Engineer: The target is a DUF190 domain-containing protein from Streptomyces.

Target sequence: MSWTTVPALRLTVLVADTDRRHHHPLCSEIVRRAHAAGLAGASVFHGVEGFGAGRTVHTTRLVSMADDLPVMVVVVDSAERIHAFLPQLEELDVEGPVTLEPVQEVRFTASGGTTP

Starting nanobody, numbered sequentially along the chain: QVQLQESGGGLVQAGGSLRLSCAASGNISNIVLMGWYRQAPGKERELVASIFLGTELTYADSVKGRFTISRDNAKNTVYLQMNSLKPEDTAVYYCAALKVKALITPLTLTGLKYYWGQGTQVTVSS

The predicted pose of the binder on its target:
């Protein structure tokens, strides 16, 4: 058993839990499109407190501020697949920050093959 | 508005070469990516090659080692040198530019807007 690393990108999209597109939560629509595009995976993380461009802090600790909570959608895949996917974020009119972070993906090989 | 002008497509025999050009004009501030996509009949548009932030090159696996993307910063022009062409490379090739409203850091983008050229046909005969 051996392992190696392969360069990848971590795509992170920040949206509000109240954002909707085509009658669905925006975070769910991003996941659906990522799945349809054949990306390796997509994960949604619901925040309990945060603020964005509006500078109002939203938090589950206060009932009057428990709306527009931050949601983070994370995808890790090759640079090729992530860049090919970005037009769909533009099509969905994603307004929040989109981050692209270089990472190394660990892969295990049984026969000591060369990874690309 | 960003306008993309493509040139260089055509008919070529397998094993041959073509060089595509794409010049960007108009309001070209905050373009963070330029590159090439292609679409064959009955298939979805796919990324061929791109340059992110002027320095980070990405290639589709199917073209690695045969295609080279480059940029002339002074002319806001990207090129795709296509060598060892195969019939499978037959497609309409589209230039693309990604413009952002703000680039807070090199890793943080907001206000994504894609602009596309009209496309140029590349046909590789066997």
């Amino acid at each position: 058993m051996s392992w190696t690393t392969v360069p990848a990108l971590r795509l992170t999209v920040l949206v509000a839990d109240t954002d909707r597109r085509h009658h669905h939560p925006l975070c769910s629509e991003i996941v659906r499109r990522a799945h349809a595009a054949g990306l390796a995976g997509a994960s949604v993380f619901h925040g309990v407190e945060g603020f964005g461009a509006g500078r109002t802090v939203h938090t589950t600790r206060l009932v009057s501020m428990a709306d527009d909570l931050p949601v983070m959608v994370v995808v890790v895949d090759s640079a090729e697949r992530i860049h090919a996917f970005l037009p769909q974020l533009e099509e969905l009119d994603v307004e929040g920050p989109v981050t692209l972070e270089p990472v190394q993906e660990v892969r295990f090989t049984a026969s000591g093959g060369t990874t690309p | 508005q960003v306008q993309l002008q493509e040139s260089g497509g055509g008919l070529v025999q397998a094993g041959g070469s073509l060089r595509l050009s794409c010049a960007a004009s108009g309001n070209i501030s905050n373009i963070v990516l330029m590159g090439w996509y292609r679409q064959a009949p009955g298939k979805e548009r796919e990324l061929v090659a791109s340059i992110f932030l002027g320095t980070e090159l990405t290639y589709a696996d199917s073209v690695k080692g045969r295609f080279t993307i480059s940029r002339d910063n002074a002319k806001n022009t990207v090129y795709l040198q296509m060598n060892s062409l195969k019939p499978e490379d037959t497609a309409v090739y589209y230039c693309a530019a990604l413009k952002v409203k703000a680039l807070i850091t090199p890793l943080t983008l907001t206000g994504l807007k894609y602009y596309w050229g009209q496309g140029t046909q590349v046909t590789v005969s066997s």

Analyst: All structures and outcomes here come from comparing computed models of the complex, not from measurements.

Engineer: What does T58S/T110I do? The binder's Thr58, in CDR2, lies against target Ala79 and Glu80 and hydrogen-bonds to His83. Its Thr110, in CDR3, rests on target Pro97.

Analyst: The variant performs about the same in silico, so the starting design remains the running best. Ser58 keeps only the Glu80 contact, and Ile110 still meets Pro97. Neither threonine appears essential.

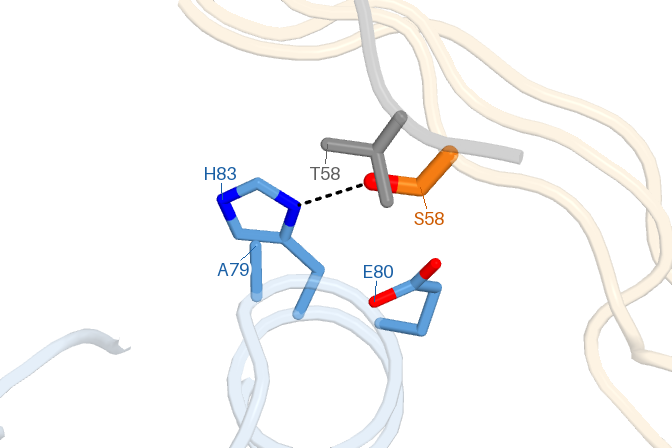
T58S beside target Ala79, Glu80 and His83, with the old side chain gray, the new one orange and target residues blue. These views use one predicted model apiece and draw its polar contacts as dashes; the text counts only contacts that most of the models share.

Engineer: And L107F/L112R in CDR3? Leu107 pairs its backbone with target Leu100 and touches Leu100 and Pro102. Leu112 contacts target Glu90 and Val98.

Analyst: It underperforms in silico and is dropped. The binder cannot be placed reliably, so contacts offer no explanation, though a charge beside nonpolar Val98 could be costly.

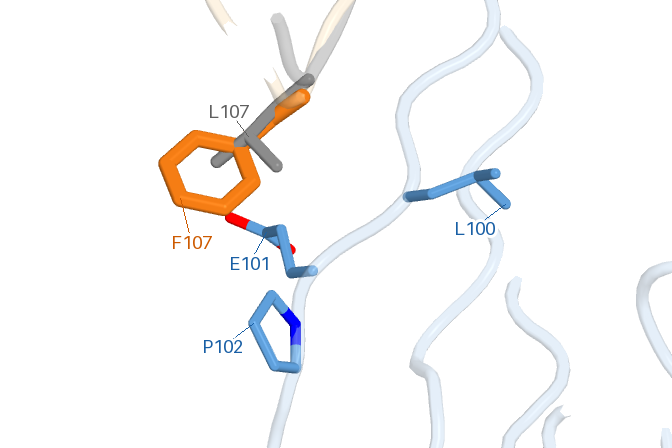
L107F near target Leu100, Glu101 and Pro102.

Engineer: What about T110Q/L112Y, changing the threonine on target Pro97 and that same leucine?

Analyst: The computed result is roughly level, and neither substitution is kept. Gln110 only grazes target Glu95 and Pro97. Tyr112 lies against target Leu89, Glu90 and Val98 and hydrogen-bonds to the backbone of Leu86 and Glu90. A ring can apparently fit here, but the added contacts bring the pair no net gain.

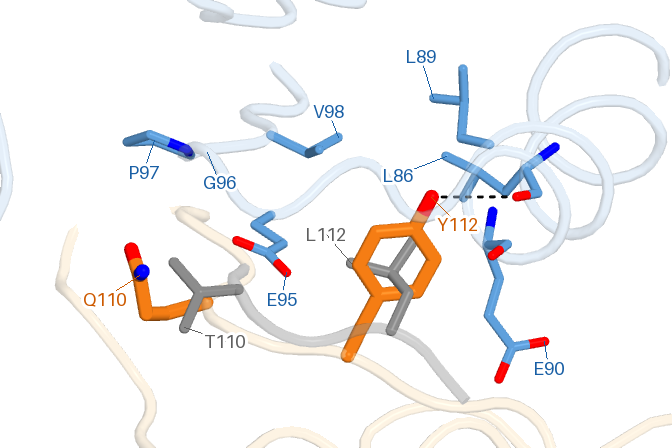
T110Q/L112Y among target Leu86, Leu89, Glu90, Glu95, Pro97 and Val98.

Engineer: How does L107M/Y114F fare? Leu107 sits on target Leu100 and Pro102, while Tyr114, in CDR3, covers target Leu86, Pro87 and Glu90.

Analyst: It outperforms the starting design in silico and becomes the running best. Both new residues keep the old contacts, and binder Ser50 gains a hydrogen bond to target His83. Flexible methionine may settle more easily, or the ring may fit better without its hydroxyl, but the two effects cannot be separated.

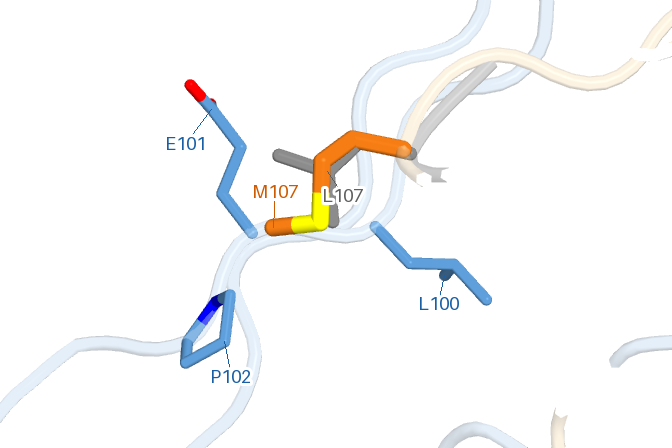
L107M beside target Leu100, Glu101 and Pro102.

Engineer: From there, consider L33K/L109N. Leu33, in CDR1, touches target His83, and Leu109, in CDR3, pairs its backbone with target Val98.

Analyst: This is computed to be strongly unfavorable and is discarded. No dependable complex emerges. Asparagine could in principle keep the backbone bond, so the loss of hydrophobic side chains is a plausible cause.

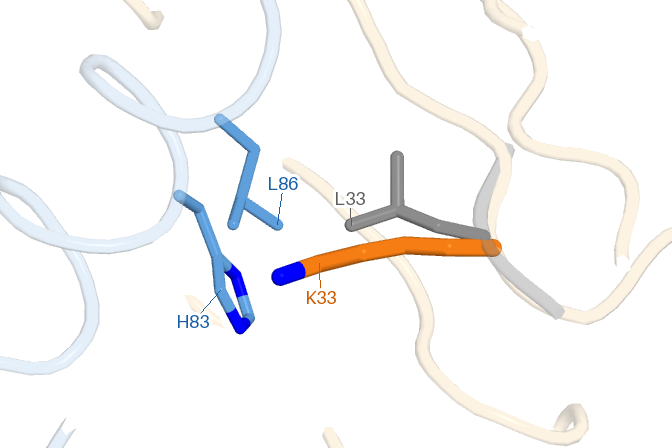
L33K, overlaid on the earlier design's pose, near target His83 and Leu86.

Engineer: What of L33S/T110M, at the binder's contacts with target His83 and Pro97?

Analyst: It is computed to be about neutral, so the running best stands. Ser33 has no stable contact, binder Tyr37 and Ser50 lose their hydrogen bonds to His83, and Thr58 leaves target Ala79. Meanwhile Met110 covers target Gly96 and Pro97, and target Glu95 gains a salt bridge with binder Lys101 and a backbone bond with binder Gly111. Gains and losses may cancel.

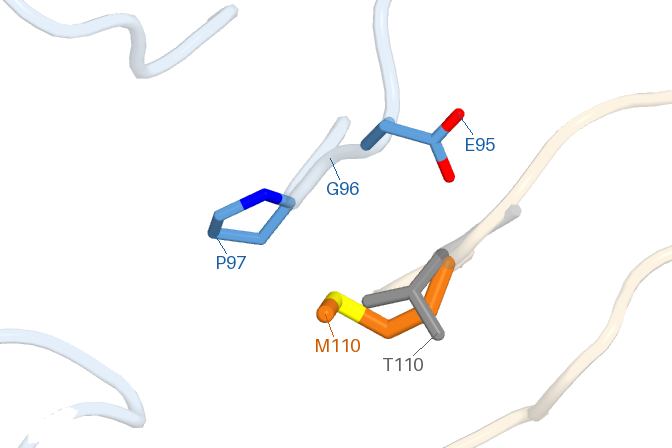
T110M beside target Glu95, Gly96 and Pro97.

Engineer: And L109M/K113N/F114N? Leu109 pairs with target Val98, Lys113 forms a salt bridge with target Glu90, and Phe114 covers target Leu86, Pro87 and Glu90.

Analyst: The variant underperforms badly in silico and is set aside. Its placement is uncertain. Removing both the charge and the ring may undo the hold on that target helix, though Met109 could contribute.

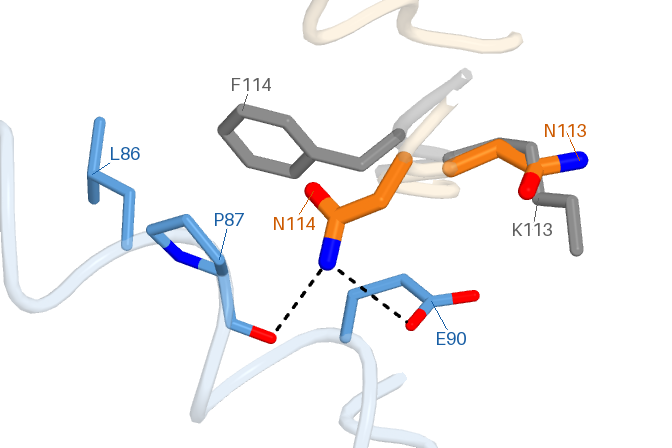
K113N/F114N near target Leu86, Pro87 and Glu90.

Engineer: What happens with T108Y/L109K? Thr108 rests against target Thr99, next to Leu109's backbone bond with target Val98.

Analyst: The prediction is highly unfavorable, so neither is kept. There is no trustworthy arrangement to inspect. A bulky ring or a partly buried charge might disrupt the pairing of CDR3 with the target strand.

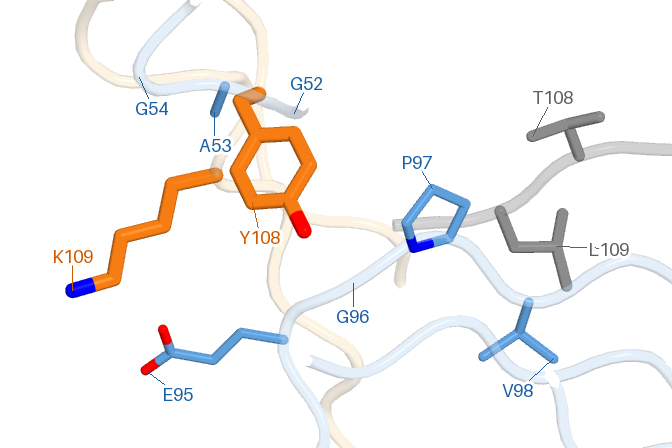
T108Y/L109K, overlaid on the earlier design's pose, near target Ala53, Glu95, Pro97 and Val98.

Engineer: How about L109F/T110R, where the binder meets target Val98 and Pro97?

Analyst: This pair is computed to be favorable and joins the running best. Phe109 keeps the backbone bond and adds packing against target Val98 and Leu100, while Arg110 stays on Pro97. Binder Thr108 trades packing for a hydrogen bond with target Thr99, and the backbone of Phe114 bonds to target Glu90. The ring's coverage of nonpolar surface is a likely benefit, although it is not isolated from Arg110.

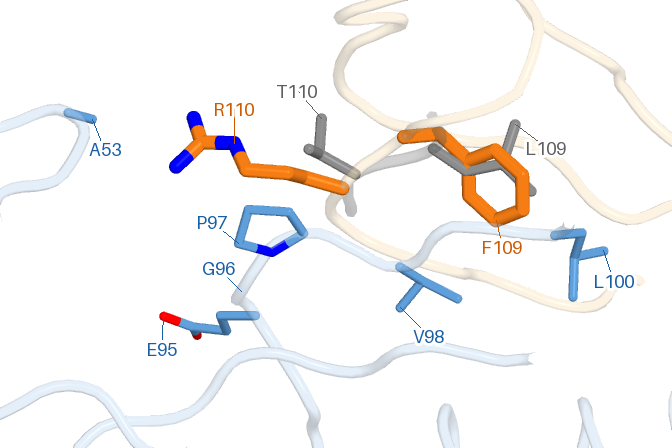
L109F/T110R beside target Pro97, Val98 and Leu100.

Engineer: What does L33Y/L112F give? Leu33 touches target His83, and Leu112 now rests just on target Val98.

Analyst: It falls far below the running best in silico and is dropped. The complex is too uncertain to interpret. Since tyrosine is tolerated at 112 in an earlier variant, crowding at 33 is plausible, but Phe109 may also leave less room for another ring.

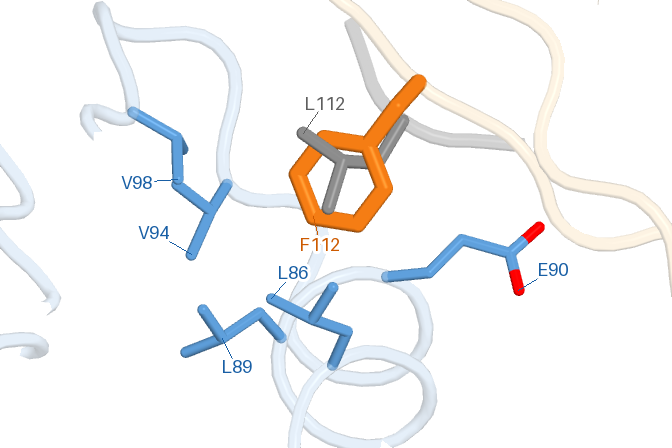
L112F among target Leu86, Leu89, Glu90, Val94 and Val98.

Engineer: And T58L/K113R? Thr58 contacts target Ala79 and Glu80, and Lys113 makes the salt bridge to target Glu90.

Analyst: That underperforms in silico, so both old residues stay. Leu58 touches Ala79 and His83 but leaves Glu80, and Arg113 hardly reaches Glu90. Binder Ser50 loses its bond to His83, although Met107 gains contact with target Leu100. The lost polar interactions may explain the decline: keeping a charge does not guarantee keeping a salt bridge.

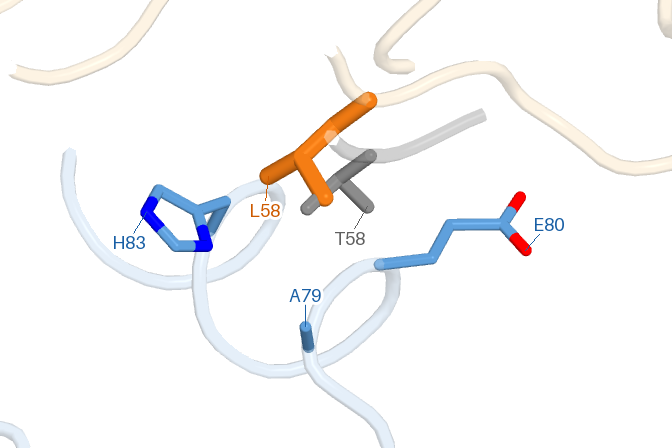
T58L beside target Ala79, Glu80 and His83.

Engineer: Consider Y59W/T108I/L112R. Tyr59, in CDR2, brushes target Glu80, Thr108 hydrogen-bonds to target Thr99, and Leu112 meets target Val98.

Analyst: It is computed to be very unfavorable and is rejected. No binding arrangement is convincing. Isoleucine lacks threonine's hydroxyl, and Arg112 again brings charge to a nonpolar contact, so either may be at fault.

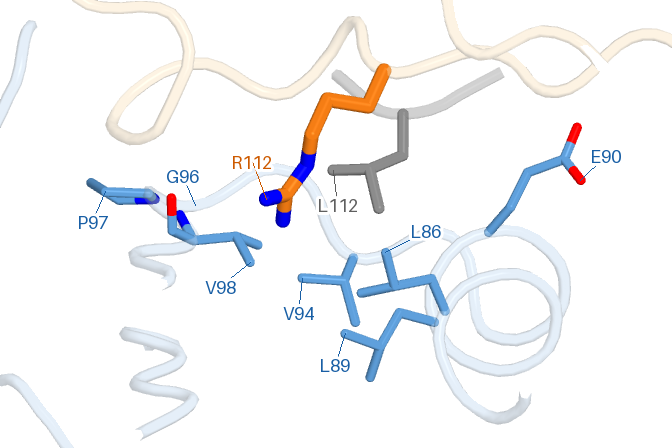
L112R, overlaid on the earlier design's pose, near target Leu86, Leu89, Glu90 and Val98.

Engineer: What about L112N/F114Y, changing the leucine on target Val98 and the ring over target Leu86, Pro87 and Glu90?

Analyst: It underperforms by a wide margin in silico and is not retained. The binder's position is unresolved. Tyr114 is compatible with the starting complex, so suspicion falls more on small, polar Asn112, without proof.

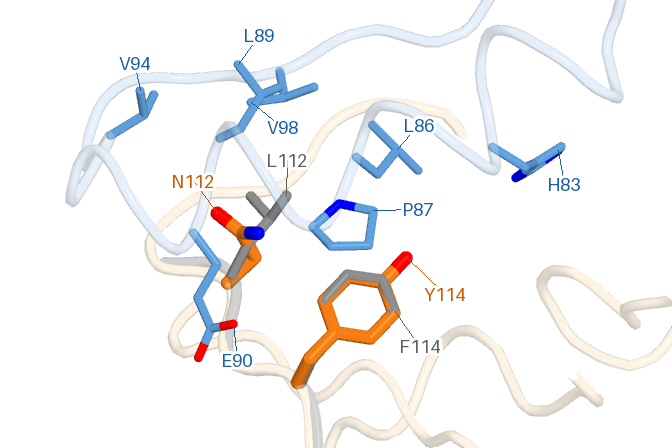
L112N/F114Y among target Leu86, Pro87, Glu90 and Val98.

Engineer: How does T58D/F109S/K113Q compare? Thr58 lies by target Ala79 and Glu80, Phe109 covers target Val98 and Leu100, and Lys113 pairs with target Glu90.

Analyst: The computed effect is severely unfavorable, and the running best holds. With no reliable complex, the causes are conjecture: aspartate may repel Glu80, serine gives up hydrophobic coverage, and glutamine cannot form a salt bridge.

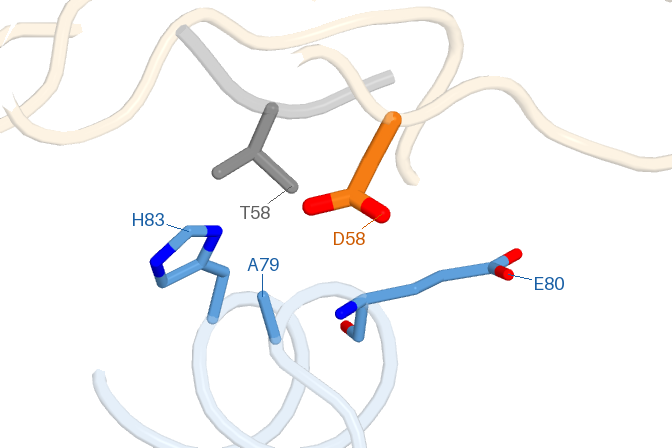
T58D near target Ala79, Glu80 and His83.

Engineer: And F109L/G111N? Phe109 sits on target Val98 and Leu100, while Gly111 skims target Glu95.

Analyst: This greatly underperforms in silico and is discarded. Leu109 keeps its backbone bond and contact with Val98 but loses Leu100, which binder Met107 now touches. The hydrogen bonds from Thr108 to target Thr99 and from Phe114 to target Glu90 disappear, and Asn111 still only skims Glu95. That supports a role for the ring, though losing glycine's flexibility may also strain the loop.

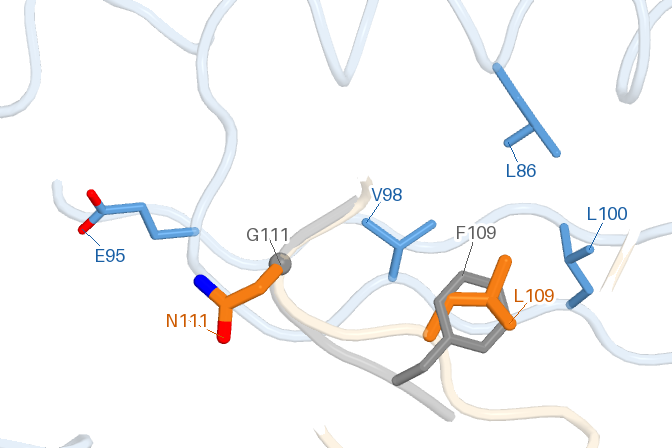
F109L/G111N near target Leu86, Glu95, Val98 and Leu100.

Engineer: What does S50H/T58V/Y59F do in CDR2? Ser50 hydrogen-bonds to target His83, Thr58 contacts target Ala79 and Glu80, and Tyr59 brushes Glu80.

Analyst: It outperforms the running best in silico and replaces it. His50 both hydrogen-bonds to His83 and lies against it. Val58 keeps Ala79 and Glu80 while adding His83, and Phe59 remains peripheral. Binder Leu33 loses its His83 contact, and Tyr37 its bond to that residue's backbone. Closer packing around His83 may outweigh those losses, but no single substitution can be credited.

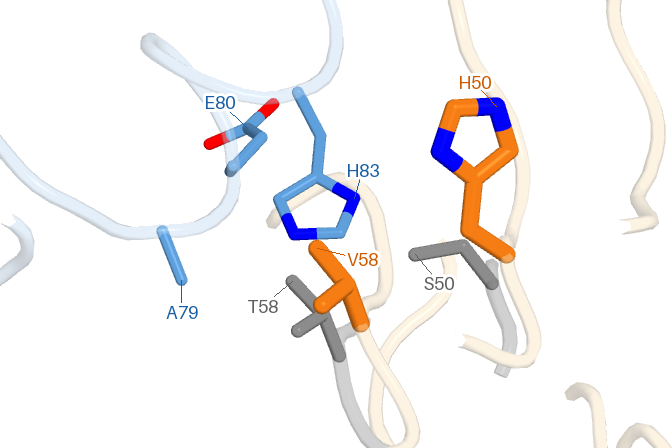
S50H/T58V beside target Ala79, Glu80 and His83.

Engineer: How about V58F/M107L? Val58 touches target Ala79, Glu80 and His83. Met107 pairs its backbone with target Leu100 and rests on Pro102.

Analyst: The pair is computed to be unfavorable and is dropped. Phe58 loses Glu80, which forms a salt bridge with binder Lys64. Leu107 keeps methionine's contacts and adds packing on Leu100. The contacts do not clearly explain the result, though Phe58 echoes Leu58, hinting that larger side chains fit less well.

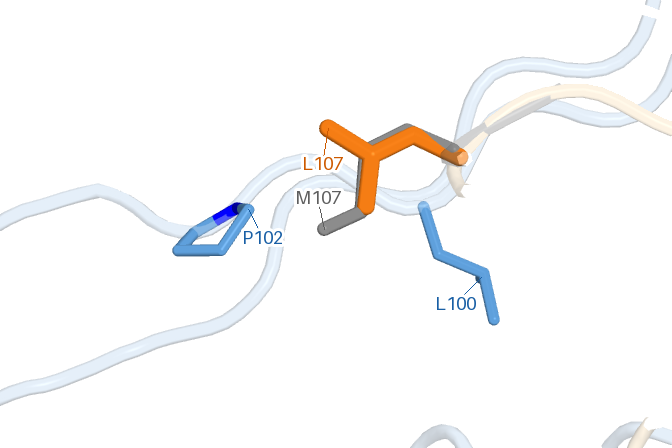
M107L beside target Leu100 and Pro102.

Engineer: And F59N/F114E? Phe59 lightly contacts target Glu80, and Phe114 covers target Leu86, Pro87 and Glu90.

Analyst: It underperforms heavily in silico and is not kept. The model finds no credible placement. Glutamate removes the ring and puts negative charge near Glu90, a likelier cause than the change at peripheral position 59.

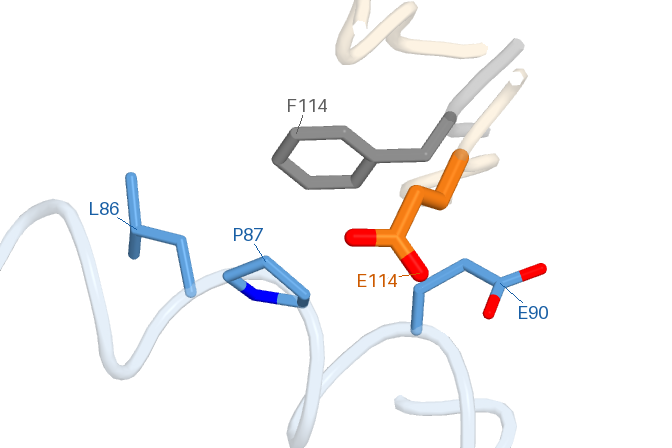
F114E near target Leu86, Pro87 and Glu90.

Engineer: Which design is best overall?

Analyst: The one carrying S50H/T58V/Y59F/L107M/L109F/T110R/Y114F. It far outperforms the starting design in silico, and its interface is predicted with confidence.

Final sequence: QVQLQESGGGLVQAGGSLRLSCAASGNISNIVLMGWYRQAPGKERELVAHIFLGTELVFADSVKGRFTISRDNAKNTVYLQMNSLKPEDTAVYYCAALKVKALITPMTFRGLKFYWGQGTQVTVSS

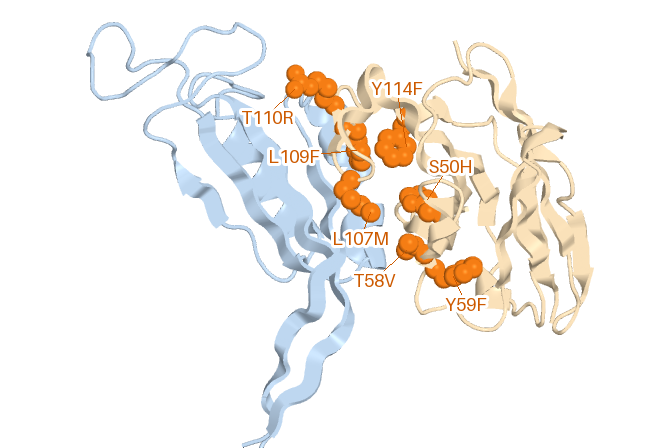
The whole final complex, with the target pale blue, the binder pale orange and side chains that differ from the start as orange spheres.

Engineer: What does this target want from a binder?

Analyst: The predictions favor a CDR3 whose backbone at 107 and 109 pairs with target Leu100 and Val98. Methionine suits 107, threonine at 108 bonds to target Thr99, and phenylalanine at 109 covers the nonpolar strand. They also favor leucine at 112 against Val98, lysine at 113 for target Glu90, and phenylalanine at 114 over target Leu86 and Pro87, with framework Tyr37 and Trp116 also meeting Pro87. In CDR2, histidine at 50 and compact valine at 58 fit around target His83, supported by binder Leu47 and Phe52. Position 110 accepts varied side chains.

The predictions disfavor variants with charged or small polar residues at 109, 112 or 114, bulky or acidic residues at 58, lysine or tyrosine at 33, or a replacement for Lys113. Because every variant combines substitutions, these preferences for individual positions remain inferences.